An arginine projecting from a helix, with a second arginine right beside it, gave this site its character. The target was an HTH LytTR-type domain-containing protein from Roseivirga, and the binder was a helical miniprotein of 80 residues. Every structure here was modelled, and each change in binding was a prediction rather than a measurement.

Target sequence: MRKENNILIPTTKGVQLEKIKNILCVCAEGSYSELILTSGAKHMISKNLSNLTSLLPDQTFFRIHSSVIINISHIVEIIENEVVMTNDFHFPIAQRRKKEFLEFLKRNSLAL

Starting binder sequence: NEYEEEIENSEEANKLYDKFGDFAQSNKGKSDDEIDKVLDKMFDGDEKYKKLFRDAFKYAKKQDMEDADKAFGKFYKAAQ

Co-folded model of the target and the binder:
């Protein structure tokens, strides 16, 4: 399966291209989803998180909360029940998801 | 009578939590009548899940609660 490098974001005047590797996380925001880039730039997307989960690469994006998808490529560390991201965002890990999340990390990371 | 297993940590439970999160996100601000129509389509013939989602949604709305997982968990655990 070929991995896409870009995501096409519709705008009022056209389409904006963003590199998928630069997506930090996606957060539910009202009826929209907020796609947050490593640069701090934000895009409002009219798709729910399940739809976005199905569109994003499944080896790097994990729905860590019912309202948050994170890109594991931008995790700095995991402390107790929180994920610390490169932009110093902290996301709680629901206890019911912790086992699945750690297994996902192990499958998609080199463990020493 | 077979007792429902604890599903707090199951992958199936996580899918249901996510489905509720999506439902709550997509239907924020809708009336009770609009919500009932959505739930009728989502869970045609499954009154247990319709009631579960309806109760959790109303609770989250009443409490001005943004954490859908917490609101849903309150009712999901009680229903098990």
């Amino acid at each position: 399966m070929r991995k896409e490098n870009n995501i096409l974001i519709p705008t009022t005047k056209g389409v904006q291209l963003e590199k998928i590797k630069n997506i930090l996380c996606v957060c539910a925001e009202g009826s929209y989803s907020e796609l947050i880039l490593t640069s701090g730039a934000k895009h409002m997307i009219s798709k729910n998180l399940s739809n976005l989960t199905s569109l994003l690469p499944d080896q790097t994006f994990f729905r860590i909360h019912s309202s948050v998808i994170i890109n594991i490529s931008h995790i700095v560390e995991i402390i107790e029940n929180e994920v610390v991201m490169t932009n110093d965002f902290h996301f709680p890990i629901a206890q019911r998801r912790k086992k699945e999340f750690l297994e996902f990390l192990k499958r998609n990371s080199l463990a020493l | 009578n077979e007792y429902e297993e604890e599903i707090e940590n199951s992958e199936e439970a996580n899918k249901l939590y996510d489905k509720f999160g999506d439902f709550a996100q997509s239907n924020k601000g809708k009336s009770d009548d609009e919500i009932d129509k959505v739930l009728d389509k989502m869970f045609d013939g499954d009154e247990k899940y319709k009631k579960l989602f309806r109760d959790a949604f109303k609770y989250a709305k009443k409490q001005d609660m943004e954490d859908a997982d917490k609101a849903f968990g309150k009712f999901y655990k009680a229903a098990q």

The target's paired arginines, Arg96 and Arg97, shared the site with Arg63 on a strand and a polar patch around Ser33, Asn48 and Ser50. The binder laid its first helix across them, presenting Asn14, Tyr17, Asp18, Asp22 and Gln25, while Asp69 on its fourth helix formed salt bridges with the arginine pair. This design was the first template, the best so far against which a variant was judged.

With D22V, the binder was predicted to underperform the template by a wide margin. Its Asp22 had formed a salt bridge with the target's Arg63 and hydrogen-bonded to the side chain and backbone of Ser50. Valine could supply neither charge nor polar atoms, which probably explained why no reliable complex emerged.

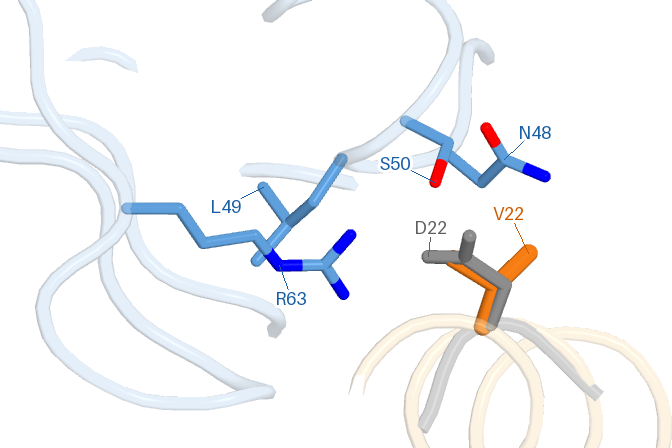
D22V laid onto the earlier design's pose near target Asn48, Leu49, Ser50 and Arg63, with the old side chain gray, the new one orange and target residues blue. Here and below, any dashes link polar atoms that lie close in one sampled model; only those that persist from model to model count as bonds in the text.

Given E8D, S26R and A68M, the model expected diminished binding. The binder's Glu8 had no lasting contact, while Ser26 and Ala68 only grazed the target's Asn48 and Ser66, respectively. Larger side chains may have crowded those margins, but the variant could not be placed with confidence and no single swap could be blamed.

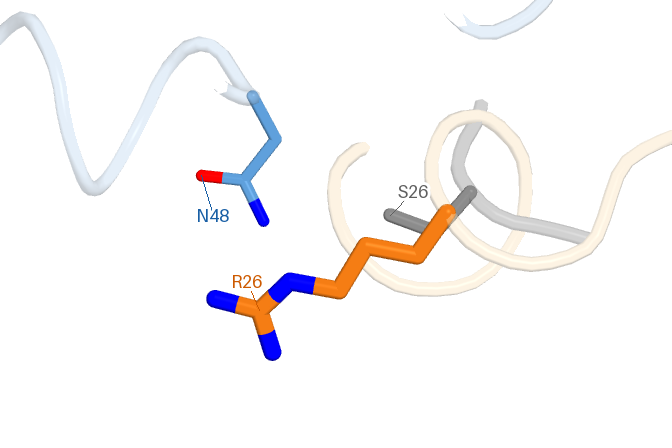
S26R laid onto the earlier design's pose, beside target Asn48.

Together, N14L, D22S and D67G were expected to lower affinity sharply. The binder's Asn14 had hydrogen-bonded to the target's Arg96 and Glu100, and its loop residue Asp67 to His65. Leucine and glycine lacked the side-chain groups for those bonds, and serine had no charge to offer Arg63. The binding geometry became uncertain.

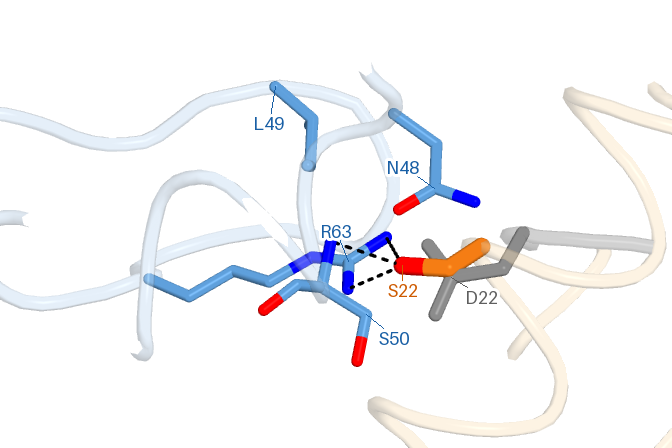
D22S with target Asn48, Leu49, Ser50 and Arg63.

What S10E and S26N did to predicted binding was improve it. Where Ser10 had made no steady contact, the binder's Glu10 lay against the target's Lys99. Asn26 reached far enough to pack on and hydrogen-bond with the target's Asn48. Elsewhere, binder Glu6 gained a salt bridge to Lys99, Gln25 bonded to the backbone of target Gly30, and Glu11 no longer sat close to the target's like-charged Glu103. Either swap might have supplied the benefit, and both entered the template.

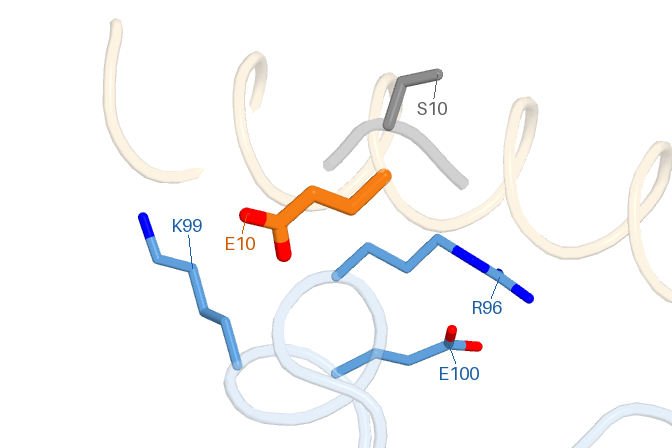
S10E with target Arg96, Lys99 and Glu100.

The lone swap N14D stood far below the template in predicted binding, with no dependable pose. An acid might have seemed suited to the target's Arg96 and Arg97, but the binder's Asn14 had also bonded to Glu100. An amide both donates and accepts hydrogen bonds. Aspartate kept the shape but lost the donor, and probably repelled that glutamate.

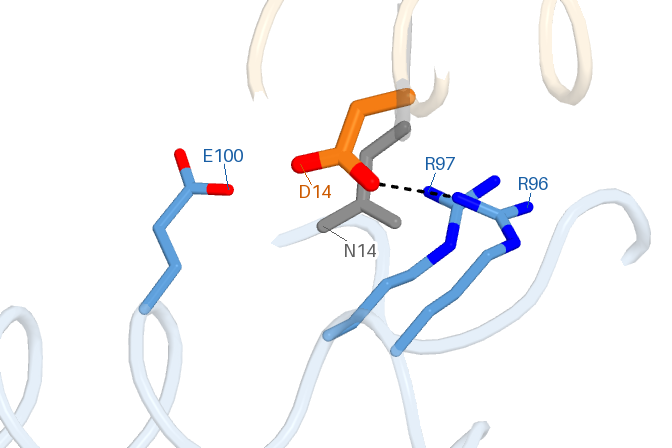
N14D with target Arg96, Arg97 and Glu100.

Relative to the template, E10D, E11V and D18E made the modelled interaction much weaker. The binder's Glu10 had rested on target Lys99 and its Glu11 on Glu100, while Asp18 had bridged Arg63 and Arg97. Glutamate at position 18 preserved the charge but lengthened its reach, perhaps spoiling that fit. With three swaps and no trustworthy structure, the cause remained open.

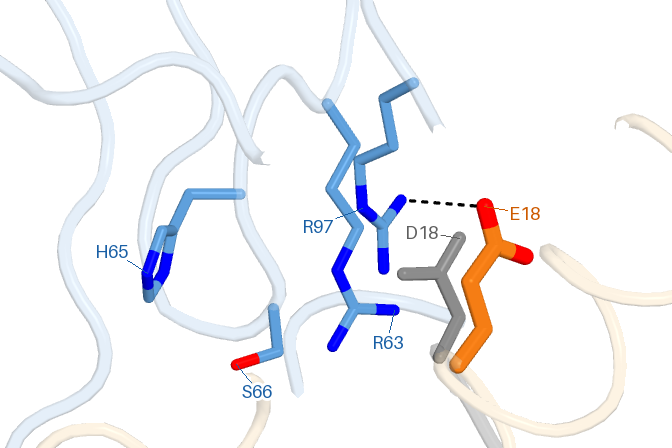
D18E with target Arg63, His65, Ser66 and Arg97.

Carrying E11N and D18Y, the binder was computed to fall far short of the template. Asparagine removed the binder's acid from beside target Glu100, but tyrosine put a bulky neutral ring where Asp18 had paired with the arginines. The lost salt bridges were the likelier reason that the model found no convincing arrangement.

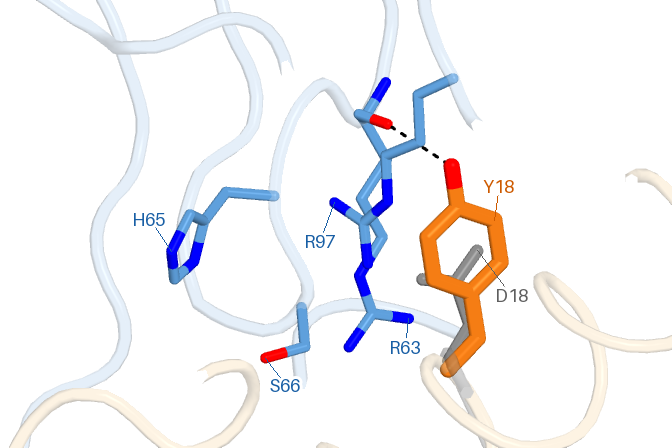
D18Y with target Arg63, His65, Ser66 and Arg97.

Given E10Y, N14L and D18F, the model expected greatly diminished binding and settled on no clear pose. The swaps replaced the binder's contact with target Lys99, its hydrogen bonds to Arg96 and Glu100, and its salt bridges from position 18. Large, mostly nonpolar side chains were presumably poor partners for so charged a surface.

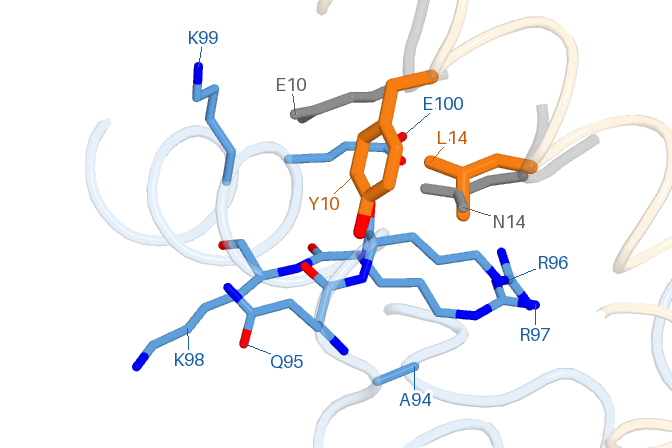
E10Y and N14L laid onto the earlier design's pose, along the target stretch from Ala94 to Glu100.

The combination Y3N, D22H and Q25T was expected to cost much of the affinity. The binder's Tyr3 had hydrogen-bonded to target Glu103, and its Gln25 to Ser33 and the backbone of Gly30 and Tyr32. The shorter replacements probably could not span those distances, and histidine lacked the negative charge that Asp22 had offered Arg63. The resulting complex was too uncertain to inspect.

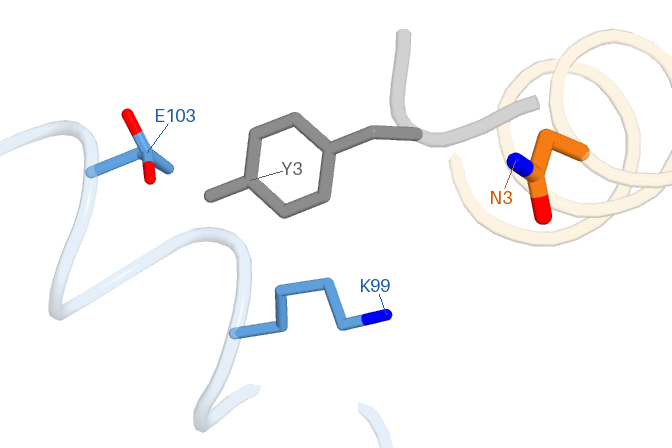
Y3N laid onto the earlier design's pose, near target Lys99 and Glu103.

The E11I swap did essentially nothing to predicted binding. The binder's Ile11 lay against target Glu100, as Glu11 had, but without the opposition of like charges. That repulsion apparently cost little, or isoleucine brought an offsetting penalty. The template kept its glutamate.

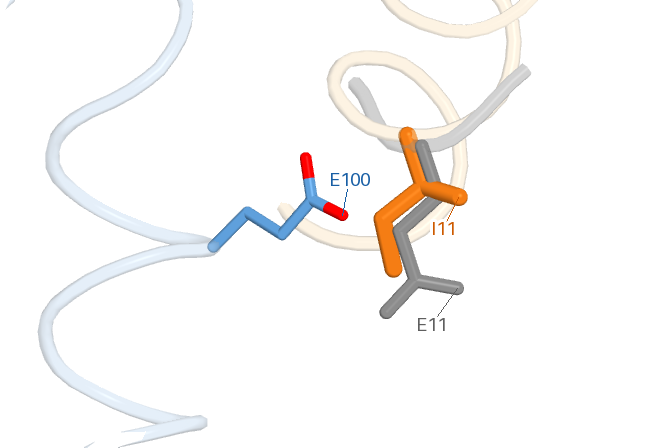
E11I beside target Glu100.

The set I7K, D22N and A68S ranked far beneath the template in the prediction and gave no credible pose. Lysine brought a positive charge to where the binder's Ile7 had touched target Lys99, and Ala68 had merely brushed Ser66. Asn22 could still hydrogen-bond in principle, but could not form a salt bridge with target Arg63. Either change in charge might have mattered.

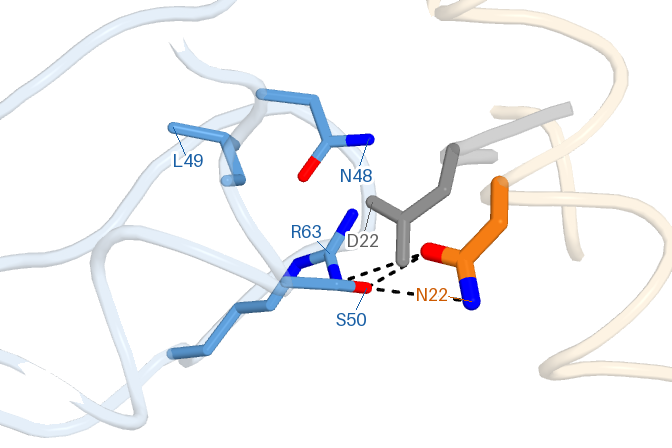
D22N with target Asn48, Leu49, Ser50 and Arg63.

Relative to the template, I7T, K28L and D46K made the predicted interaction stronger. The binder's Thr7 kept isoleucine's packing against target Lys99 and added a hydrogen bond to it. Leu28 rested on target Gly30 as lysine had, and position 46 stayed clear of the interface. Binder Asn14 gained packing on Arg96 and Asp18 a backbone hydrogen bond with Arg63. In exchange, Glu6 lost its salt bridge, Asp69 lost a bond to the backbone of target Ser66, and Glu11 again approached Glu103. The new hydroxyl was a plausible contributor, though never tested alone, and all three swaps were carried forward.

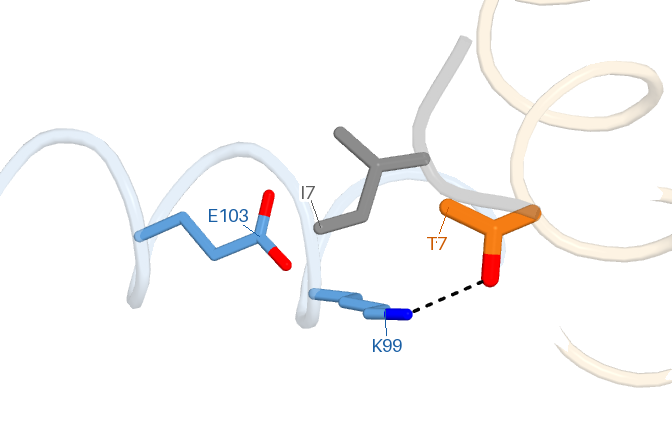
I7T with target Lys99 and Glu103.

With N14D and Q25I, the binder was predicted to underperform the template badly, and its placement was unresolved. Aspartate again removed the binder's donor near target Glu100. Isoleucine could not reproduce Gln25's bonds to target Ser33 and the backbone of Gly30, Tyr32 and Leu49. Since N14D alone had been so costly earlier, the share due to Q25I was unknown.

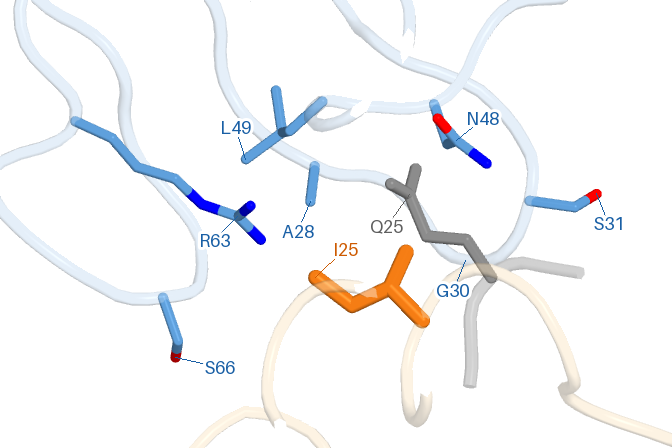
Q25I with target Ala28, Gly30, Ser31, Asn48, Leu49, Arg63 and Ser66.

Given D64G, the model expected greatly improved binding. Neither aspartate nor glycine at this binder loop position made steady contact with the target, so the contacts did not explain the gain. Glycine may have allowed a more comfortable turn ahead of the fourth helix. The variant became the template.

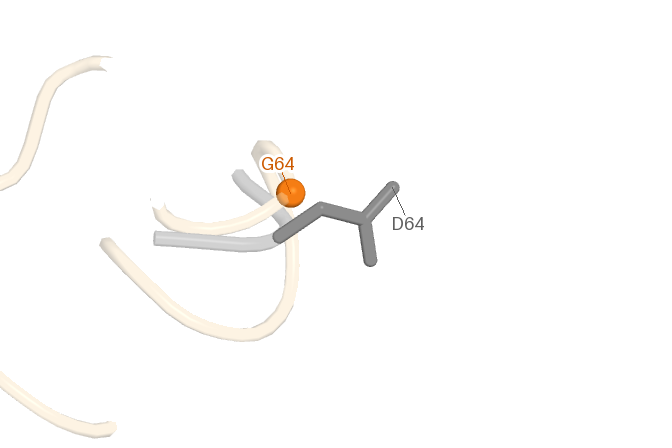
D64G, with no target residue close enough to be drawn.

Combined, N14E, D22K and N26R were expected to lower affinity steeply. The swaps put an acid near the target's Glu100, a positive charge opposite its Arg63, and a long arginine where the binder's Asn26 had bonded to Asn48. No firm pose was found, consistent with charges mismatched at both ends of the contact strip.

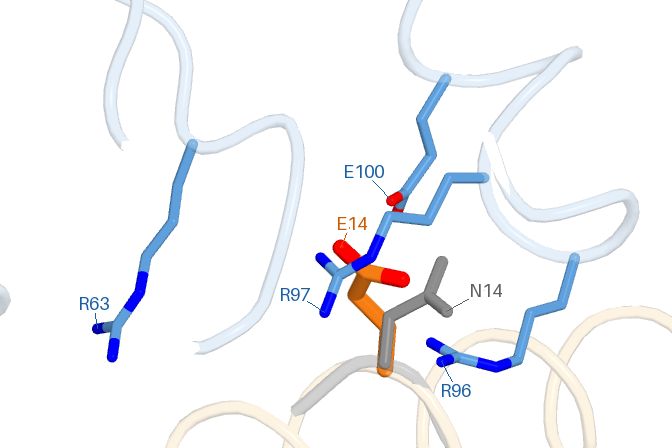
N14E laid onto the earlier design's pose, with target Arg63, Arg96, Arg97 and Glu100.

What A13M and D18G did to modelled binding was reduce it severely, leaving the complex ill defined. Methionine added bulk where the binder's Ala13 had only skimmed target Arg96. Glycine removed the carboxylate serving Arg63 and Arg97 and may also have loosened the helix.

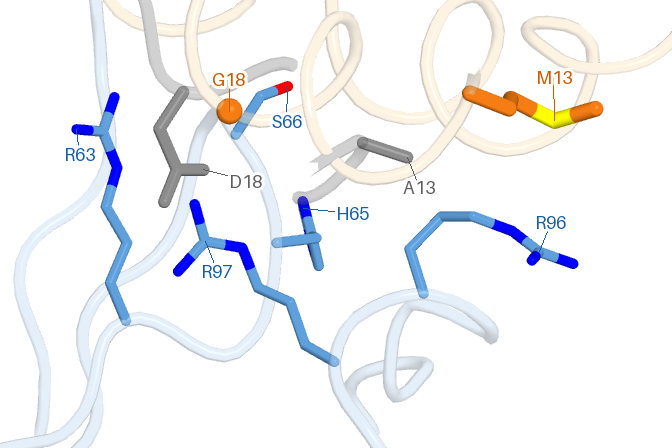
D18G and A13M with target Arg63, His65, Ser66, Arg96 and Arg97.

The best design overall was the D64G variant, which also carried I7T, S10E, S26N, K28L and D46K. It had a confidently modelled interface and was predicted to bind far better than the starting design.

Final binder sequence: NEYEEETENEEEANKLYDKFGDFAQNNLGKSDDEIDKVLDKMFDGKEKYKKLFRDAFKYAKKQGMEDADKAFGKFYKAAQ

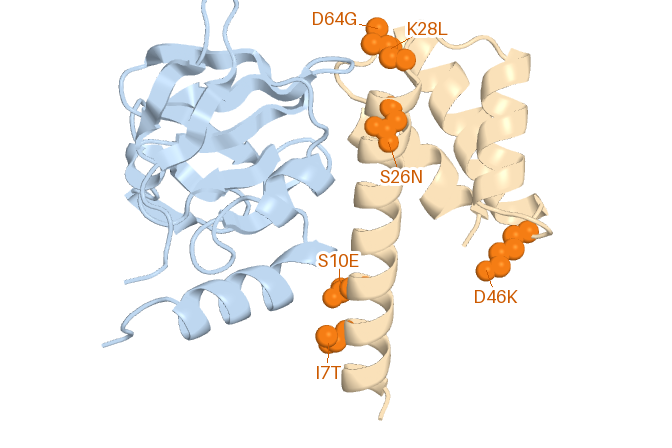
The whole final complex, with the target pale blue, the binder pale orange and side chains that differ from the start as orange spheres.

For this target, the predictions favored a polar helix face with precisely placed charges. Binder Asp22 served the target's Arg63 and Ser50, and Asp18 served Arg63 and Arg97. Position 14 called for an amide between Arg96 and Glu100, while Gln25 supplied a longer amide to Ser33 and nearby backbone. Every variant that altered one of these four fared far worse, although only positions 14 and 22 were tested singly. Binder Tyr17 and Asp69, never varied, supported the contact with Arg96.

Predicted gains came at the margins, in combinations that included Thr7 near the target's Lys99, Glu10 near Lys99 or Arg96, and Asn26 against Asn48, and from glycine in the loop at position 64. Position 11 tolerated isoleucine. The predictions argued against an acid at 14, loss of the negative charge at 22, and nonpolar replacements in the polar core, and more tentatively against any change at 18 or an arginine at 26.